# Substitutions in a nanobody against ribosomal protein bS6

The target is small ribosomal subunit protein bS6 from a candidate division WOR-3 bacterium.

Target sequence: MRNYEMVVILDTALADTDRDSLIGKLKNIIEKKGKLQAMEIWGKRELAYEINHRKEGFYVIFNFEAPPETINELKQEIRMNKSYLRELIVRK

Starting nanobody, numbered sequentially: EVQLVESGGGVVQPGGSLRLSCVASRIGYRIGTAAWYRQTPGNQRDWLATILANGITFYADSVKGRFTVSRDNAKNTVYLQMNSLRPEDTALYYCRDSEKGYWGQGTLVTVSS

The two are predicted to dock like this:
């Protein structure tokens, strides 16, 4: 079990219900073998630089404790869906 | 400007229960994603629970199984049901509209014998 922070930027073109479902998917992956310590939804913010012609993204931050295999599962989920504009996972 | 207003705090014995409520001061304002935090003097605010507009809930491990976040969208109200309270739960409790960044001013919960 190790501590991580994940920042996820979601496409603002998503309907709110689809966006919330993706956030729920990430929660489920984390909680399968890990523990959520904190979560923040920052909402729509301007990007420092355009990503795929997007000027803004929807920011969600997770702080969690999980085994390393959870990180692989998170990266796989994020890689499989183009609605994730960016992710950053940092070990604490 | 919108102000969130928490209520339901008070003094309770260990093992007791309290239900906190969070409402908005402006008629017509709809609370989006909502979260509950708590703070003790000299410490950062600790995240406790989040409820999305669609009802999906998230909990910090320290309160999972004891606290329940819920919402009544018809009343535009978010709740935190706190059960099996412990002295360590003594804190100032805040509601936040996470997407818009609005905070309440807090409601004090004291758990003491």
């Amino acid at each position: 079990m190790r501590n991580y922070e994940m920042v996820v930027i979601l496409d603002t073109a998503l309907a709110d219900t689809d966006r919330d479902s993706l956030i729920g998917k990430l929660k489920n992956i984390i909680e399968k073998k890990g523990k959520l310590q904190a979560m923040e939804i920052w909402g729509k913010r301007e990007l420092a630089y355009e990503i795929n012609h997007r000027k803004e993204g929807f920011y969600v931050i997770f702080n969690f404790e999980a085994p390393p295999e959870t990180i692989n599962e998170l990266k796989q989920e994020i890689r499989m869906n183009k609605s994730y504009l960016r992710e950053l996972i940092v070990r604490k | 400007e919108v102000q969130l207003v928490e209520s339901g705090g008070g003094v309770v014995q260990p093992g007791g229960s309290l239900r906190l409520s969070c409402v908005a001061s402006r008629i017509g304002y709809r609370i989006g994603t909502a979260a509950w935090y708590r703070q003790t003097p000299g410490n950062q605010r600790d995240w406790l629970a989040t409820i999305l507009a669609n009802g999906i809930t998230f909990y910090a491990d320290s309160v999972k199984g004891r606290f329940t976040v819920s919402r009544d969208n018809a009343k535009n109200t978010v709740y935190l049901q706190m059960n099996s309270l412990r002295p360590e739960d003594t804190a100032l409790y805040y509601c936040r509209d996470s997407e818009k960044g609005y905070w309440g001013q807090g409601t004090l919960v004291t758990v003491s014998s």

All structures and outcomes here are computed predictions, with nothing measured in a laboratory.

## Trial 1: L52F

Binder L52, in CDR2, rests against target helix residues D20 and I23. L52F is flagged for a large predicted loss of affinity. No reliable pose emerges, perhaps because the ring is too bulky here.

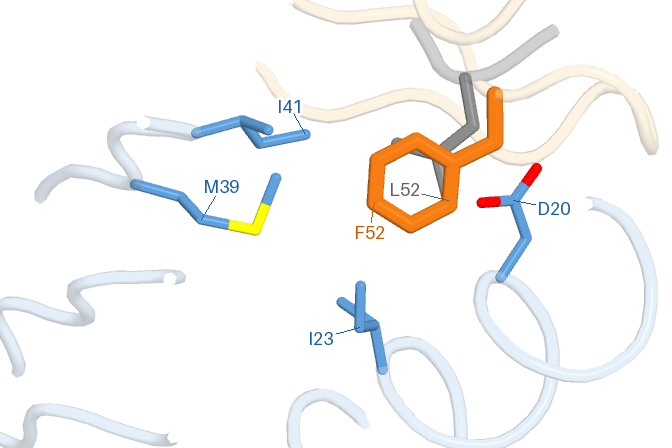
L52F (old side chain gray, new orange) beside target D20, I23, M39 and I41 (blue). Throughout, dashed lines are the polar contacts of just the one model drawn; the text counts only contacts that most of the models share.

## Trial 2: A53I and F58V

In CDR2, A53 grazes target D20, while binder F58 covers target I23, K27, L36 and M39. The pair is predicted to make a far better binder and becomes the parent, the design on which further substitutions are made.

I53 reaches target D16 and forms a backbone hydrogen bond to D20. V58 gives up I23, binder L52 and I56 gain target M39 and K27 respectively, and framework W47 loses some packing. CDR2 may sit more snugly, but this trial cannot divide the credit.

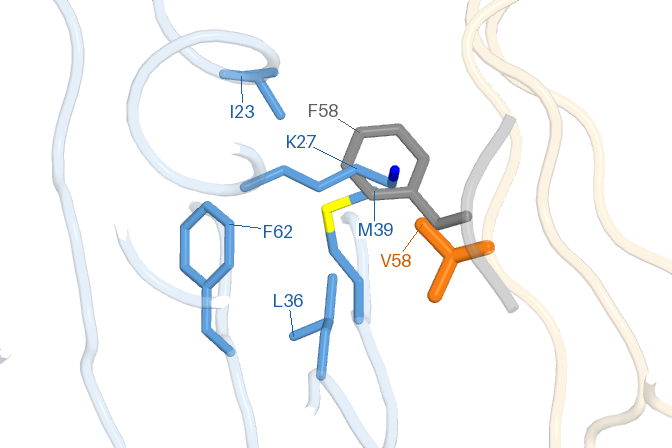
F58V among target I23, K27, L36, M39 and F62.

## Trial 3: I53H and T57Y

Binder I53 contacts target D16 and D20, and T57 brushes target K27. Together, the substitutions are expected to weaken binding. H53 keeps the backbone bond to D20 but loses the packing against D16, a plausible cause.

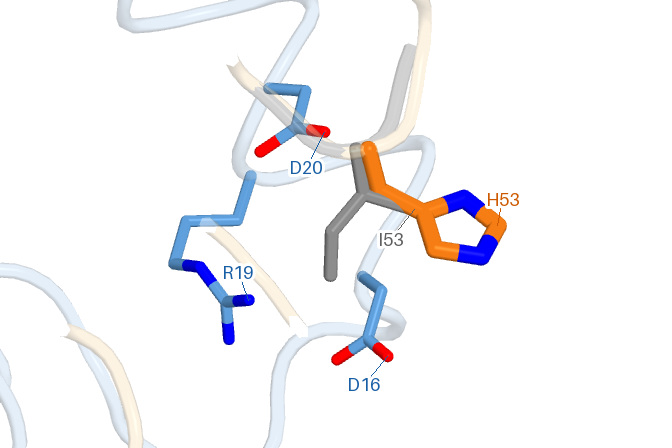
I53H near target D16, R19 and D20.

## Trial 4: T57D and V58Y

Binder T57 lies at the edge of target K27, while V58 meets K27, L36 and M39. In predicted binding, this pair is a long step backward from the parent. Without a dependable pose, the effects of the new charge and the larger ring remain unclear.

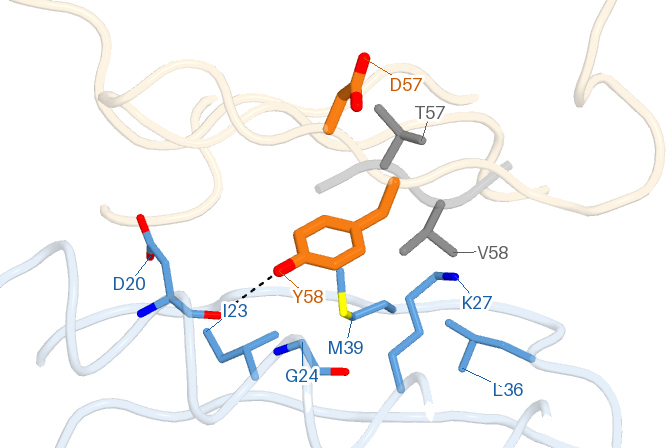
T57D and V58Y with target I23, K27, L36 and M39.

## Trial 5: I53A and V58Y

These substitutions replace binder I53, against target D16, and V58, against target K27, L36 and M39. All told, the variant is modelled to bind far more weakly. It cannot be placed reliably. Tyrosine 58, shared with trial 4, is a suspect, though shortening residue 53 may contribute.

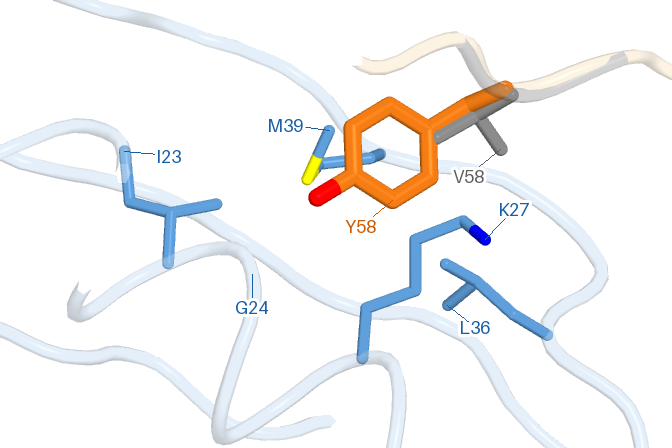
V58Y laid onto the parent's pose, with target I23, K27, L36 and M39.

## Trial 6: L52N

Binder L52 now touches target D20, I23 and M39. The prediction flags a large affinity loss for L52N. No convincing pose results, and a polar amide presumably suits the nonpolar I23 and M39 poorly.

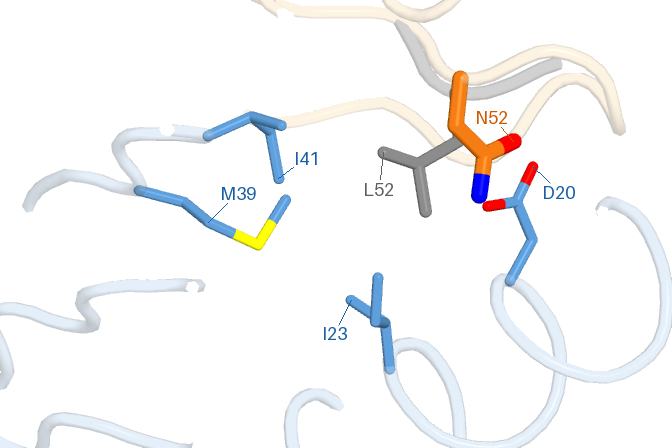
L52N laid onto the parent's pose, with target D20, I23, M39 and I41.

## Trial 7: T57Y

Binder T57, which skims target K27, now changes alone. T57Y is predicted to be about neutral and is not kept. Tyrosine also only skims K27, and its neutrality points to I53H as the liability in trial 3. Framework Y37 and W47 gain contacts with target E40 in both trials, without evident benefit.

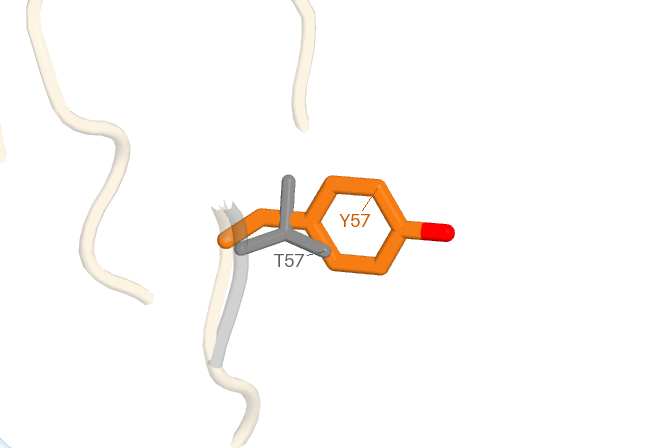
T57Y, with no target residue near enough to draw.

## Trial 8: V58I and Y59W

Binder V58 lies against target K27, L36 and M39, and Y59 hardly reaches target Q37. The substitutions are expected to weaken binding greatly. I58 keeps the same partners and W59 has no stable one, so the contacts do little to explain the loss.

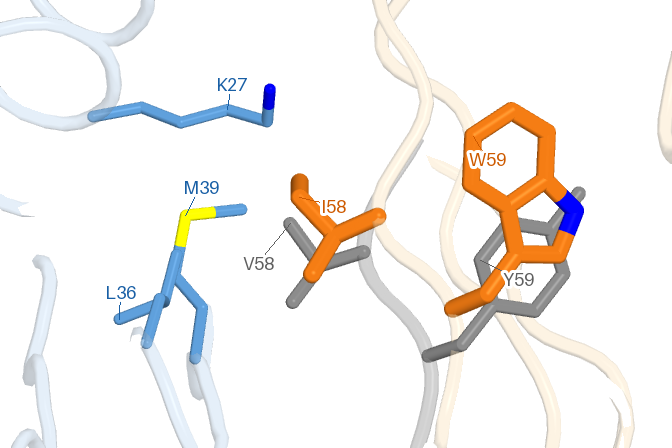
V58I and Y59W with target K27, L36 and M39.

## Trial 9: I53K

Binder I53 leans on the acidic target residue D16. For computed binding, I53K falls far behind the parent. Yet lysine retains the contacts and adds a salt bridge to D16. The cost of desolvating its charge, or the nearby positive target R19, may outweigh that bridge.

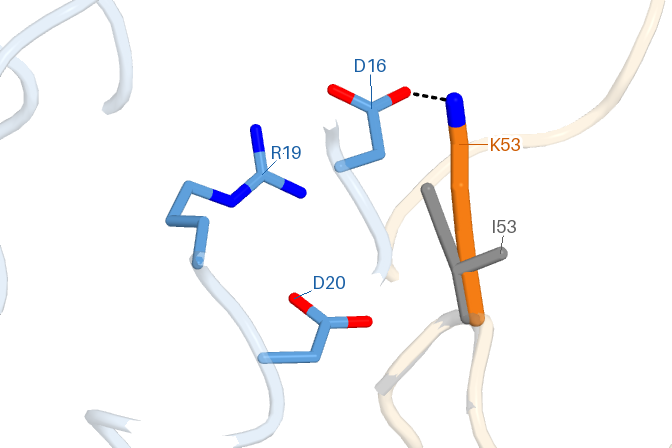
I53K beside target D16, R19 and D20.

## Trial 10: I53L

Leucine replaces binder I53, which contacts target D16 and D20. Overall, the variant is predicted to bind about as well, and the parent stays. L53 preserves both contacts, suggesting that aliphatic bulk matters more than the position of the branch.

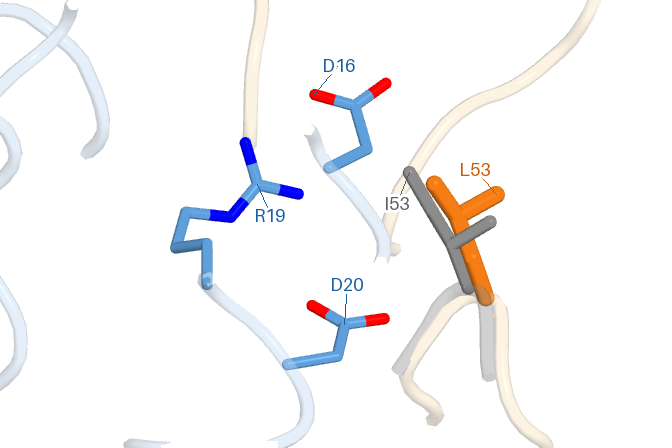
I53L beside target D16, R19 and D20.

## Trial 11: L52P

Binder L52 nestles against target D20, I23 and M39. L52P raises a flag for a large computed drop in affinity. The pose is uncertain. Proline has less reach and no backbone NH, so it may both sacrifice packing and distort CDR2.

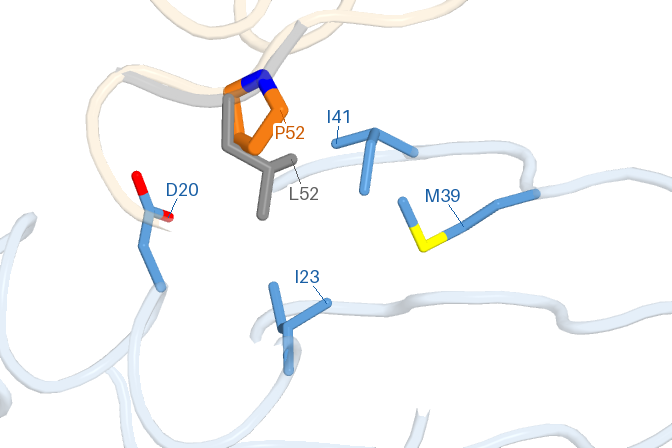
L52P laid onto the parent's pose, with target D20, I23, M39 and I41.

## Trial 12: N54S and E99D

Binder N54 meets target D20 through packing and a backbone hydrogen bond. In CDR3, E99 forms a salt bridge with target R19 and touches target F58, but sits near the like-charged D16. The pair is predicted to give a better binder and becomes the parent.

S54 adds a hydrogen bond to D20, while the shorter D99 keeps both partners and no longer lies close to D16. Either change could explain the gain. The framework contacts with target E40 also appear again.

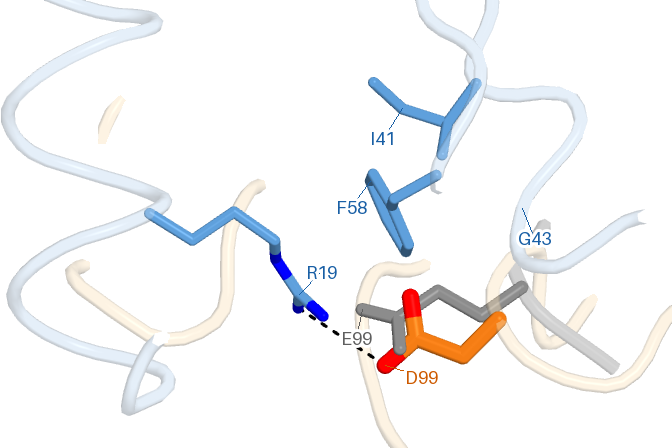
E99D with target R19, I41, G43 and F58.

## Trial 13: V58F

Binder V58, against target K27, L36 and M39, reverts to phenylalanine. V58F is expected to weaken binding. The ring regains target I23, but binder T50 loses its hydrogen bond to the M39 backbone, and Y37 and W47 lose target E40. Valine may let the binder settle better against the target strand.

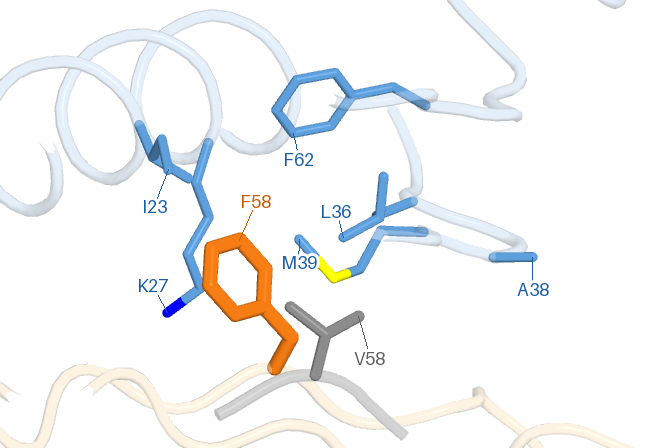
V58F among target I23, K27, L36, A38, M39 and F62.

## Trial 14: I53R

Binder I53 still contacts target D16 and D20. In modelled binding, I53R is a major step back from the parent. Arginine forms a salt bridge with D16 but approaches target R19. As with lysine, positive charge seems to cost more than it earns.

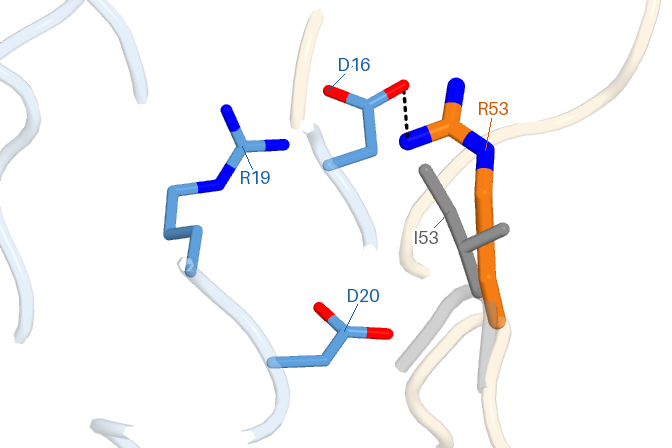
I53R near target D16, R19 and D20.

## Trial 15: K100S

Binder K100, in CDR3, has no lasting target contact. On balance, the K100S variant is predicted to bind much the same and is not kept. Serine also lacks a partner, which probably explains this, although binder S98 gains a hydrogen bond to the target I41 backbone.

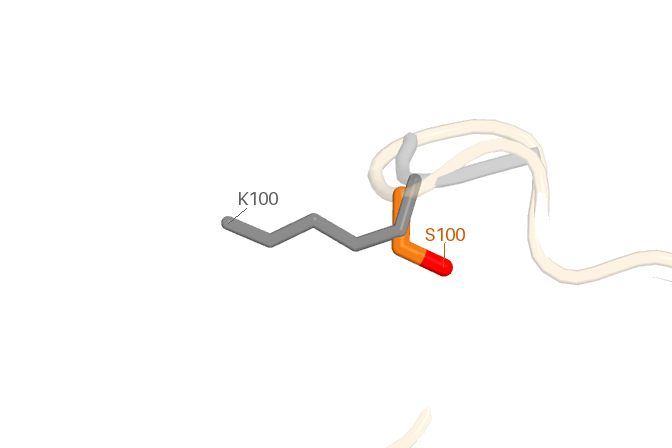
K100S, with no target residue near enough to draw.

## Trial 16: S54Y and I56N

Binder S54 hydrogen-bonds to target D20, and I56 lies along target K27. The pair is flagged for a large predicted affinity loss. Y54 reaches target T17 but keeps only the backbone bond to D20, while N56 leaves K27 and just grazes G24. Either loss could be responsible.

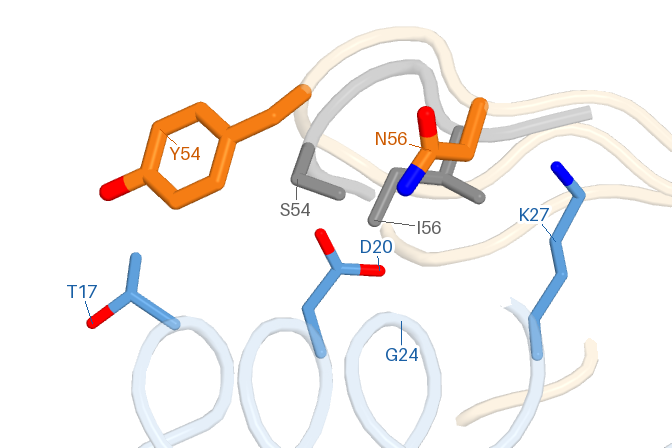
S54Y and I56N with target T17, D20, G24 and K27.

## Trial 17: L52F and Y59E

Binder L52 touches target D20, I23 and M39, while Y59 brushes target Q37. The result is predicted to be a far worse binder. The pose shifts: F52 trades M39 for I41, E59 makes only glancing contacts, and binder T33 loses target I41. Since L52F alone fares badly in trial 1, the ring is a likely contributor.

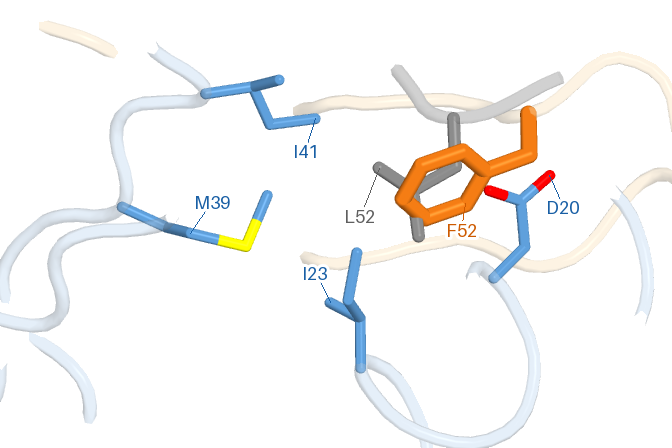
L52F among target D20, I23, M39 and I41.

## Trial 18: I53T

Threonine replaces binder I53, which rests on target D16. I53T is expected to weaken binding. T53 adds a hydrogen bond to target D20 but, like histidine, loses D16. The new bond apparently cannot replace that packing.

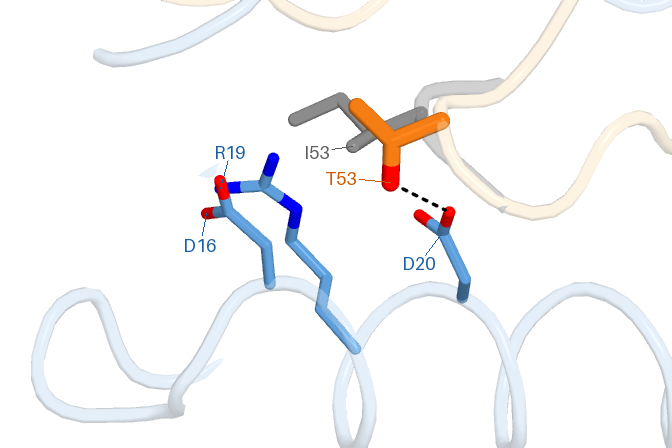
I53T beside target D16, R19 and D20.

## Trial 19: T33S

In CDR1, T33 hydrogen-bonds to target R19 and touches target I41. In terms of predicted binding, T33S improves on the parent and is kept. Serine preserves both interactions without threonine's methyl group, so the contacts leave the gain unexplained.

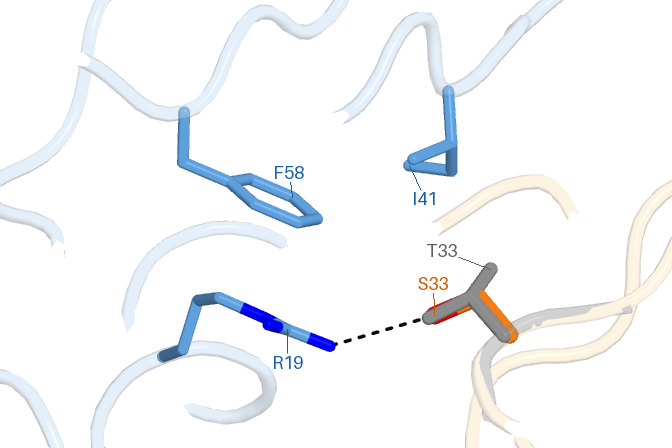
T33S with target R19, I41 and F58.

## What the target wants from a binder

The best design carries T33S, A53I, N54S, F58V and E99D. Its interface is confidently modelled, and it is predicted to bind far better than the start.

Final sequence: EVQLVESGGGVVQPGGSLRLSCVASRIGYRIGSAAWYRQTPGNQRDWLATILISGITVYADSVKGRFTVSRDNAKNTVYLQMNSLRPEDTALYYCRDSDKGYWGQGTLVTVSS

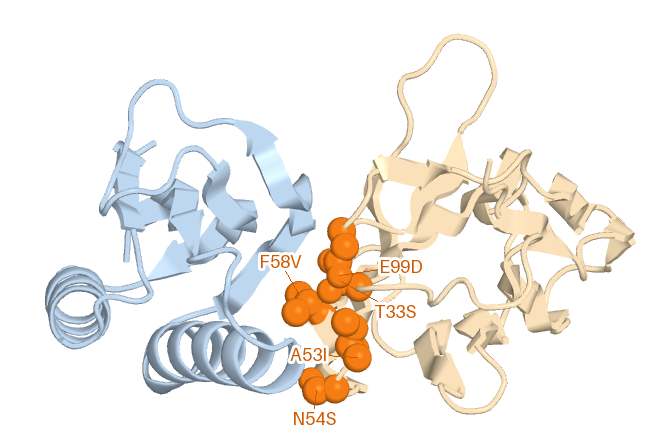
The final complex, with the target pale blue, the binder pale orange and the changed side chains as orange spheres.

The predictions favor an aliphatic CDR2 spanning the target's helix and strand: leucine at 52 against target I23 and M39, isoleucine or leucine at 53 against D16, and valine at 58 against K27, L36 and M39. Binder I56 also rests on K27, though it is never tested alone.

Around this core, they favor short polar side chains: serine at 33 for target R19 and, tested only together, serine at 54 for D20 and aspartate at 99 for R19. Binder Y37, W47 and T50 line the target strand, while positions 57 and 100 each tolerate the single substitution tried.

The predictions argue against phenylalanine, asparagine or proline at binder position 52, positive or polar residues at 53, and aromatic rings at 58, even where these add a contact.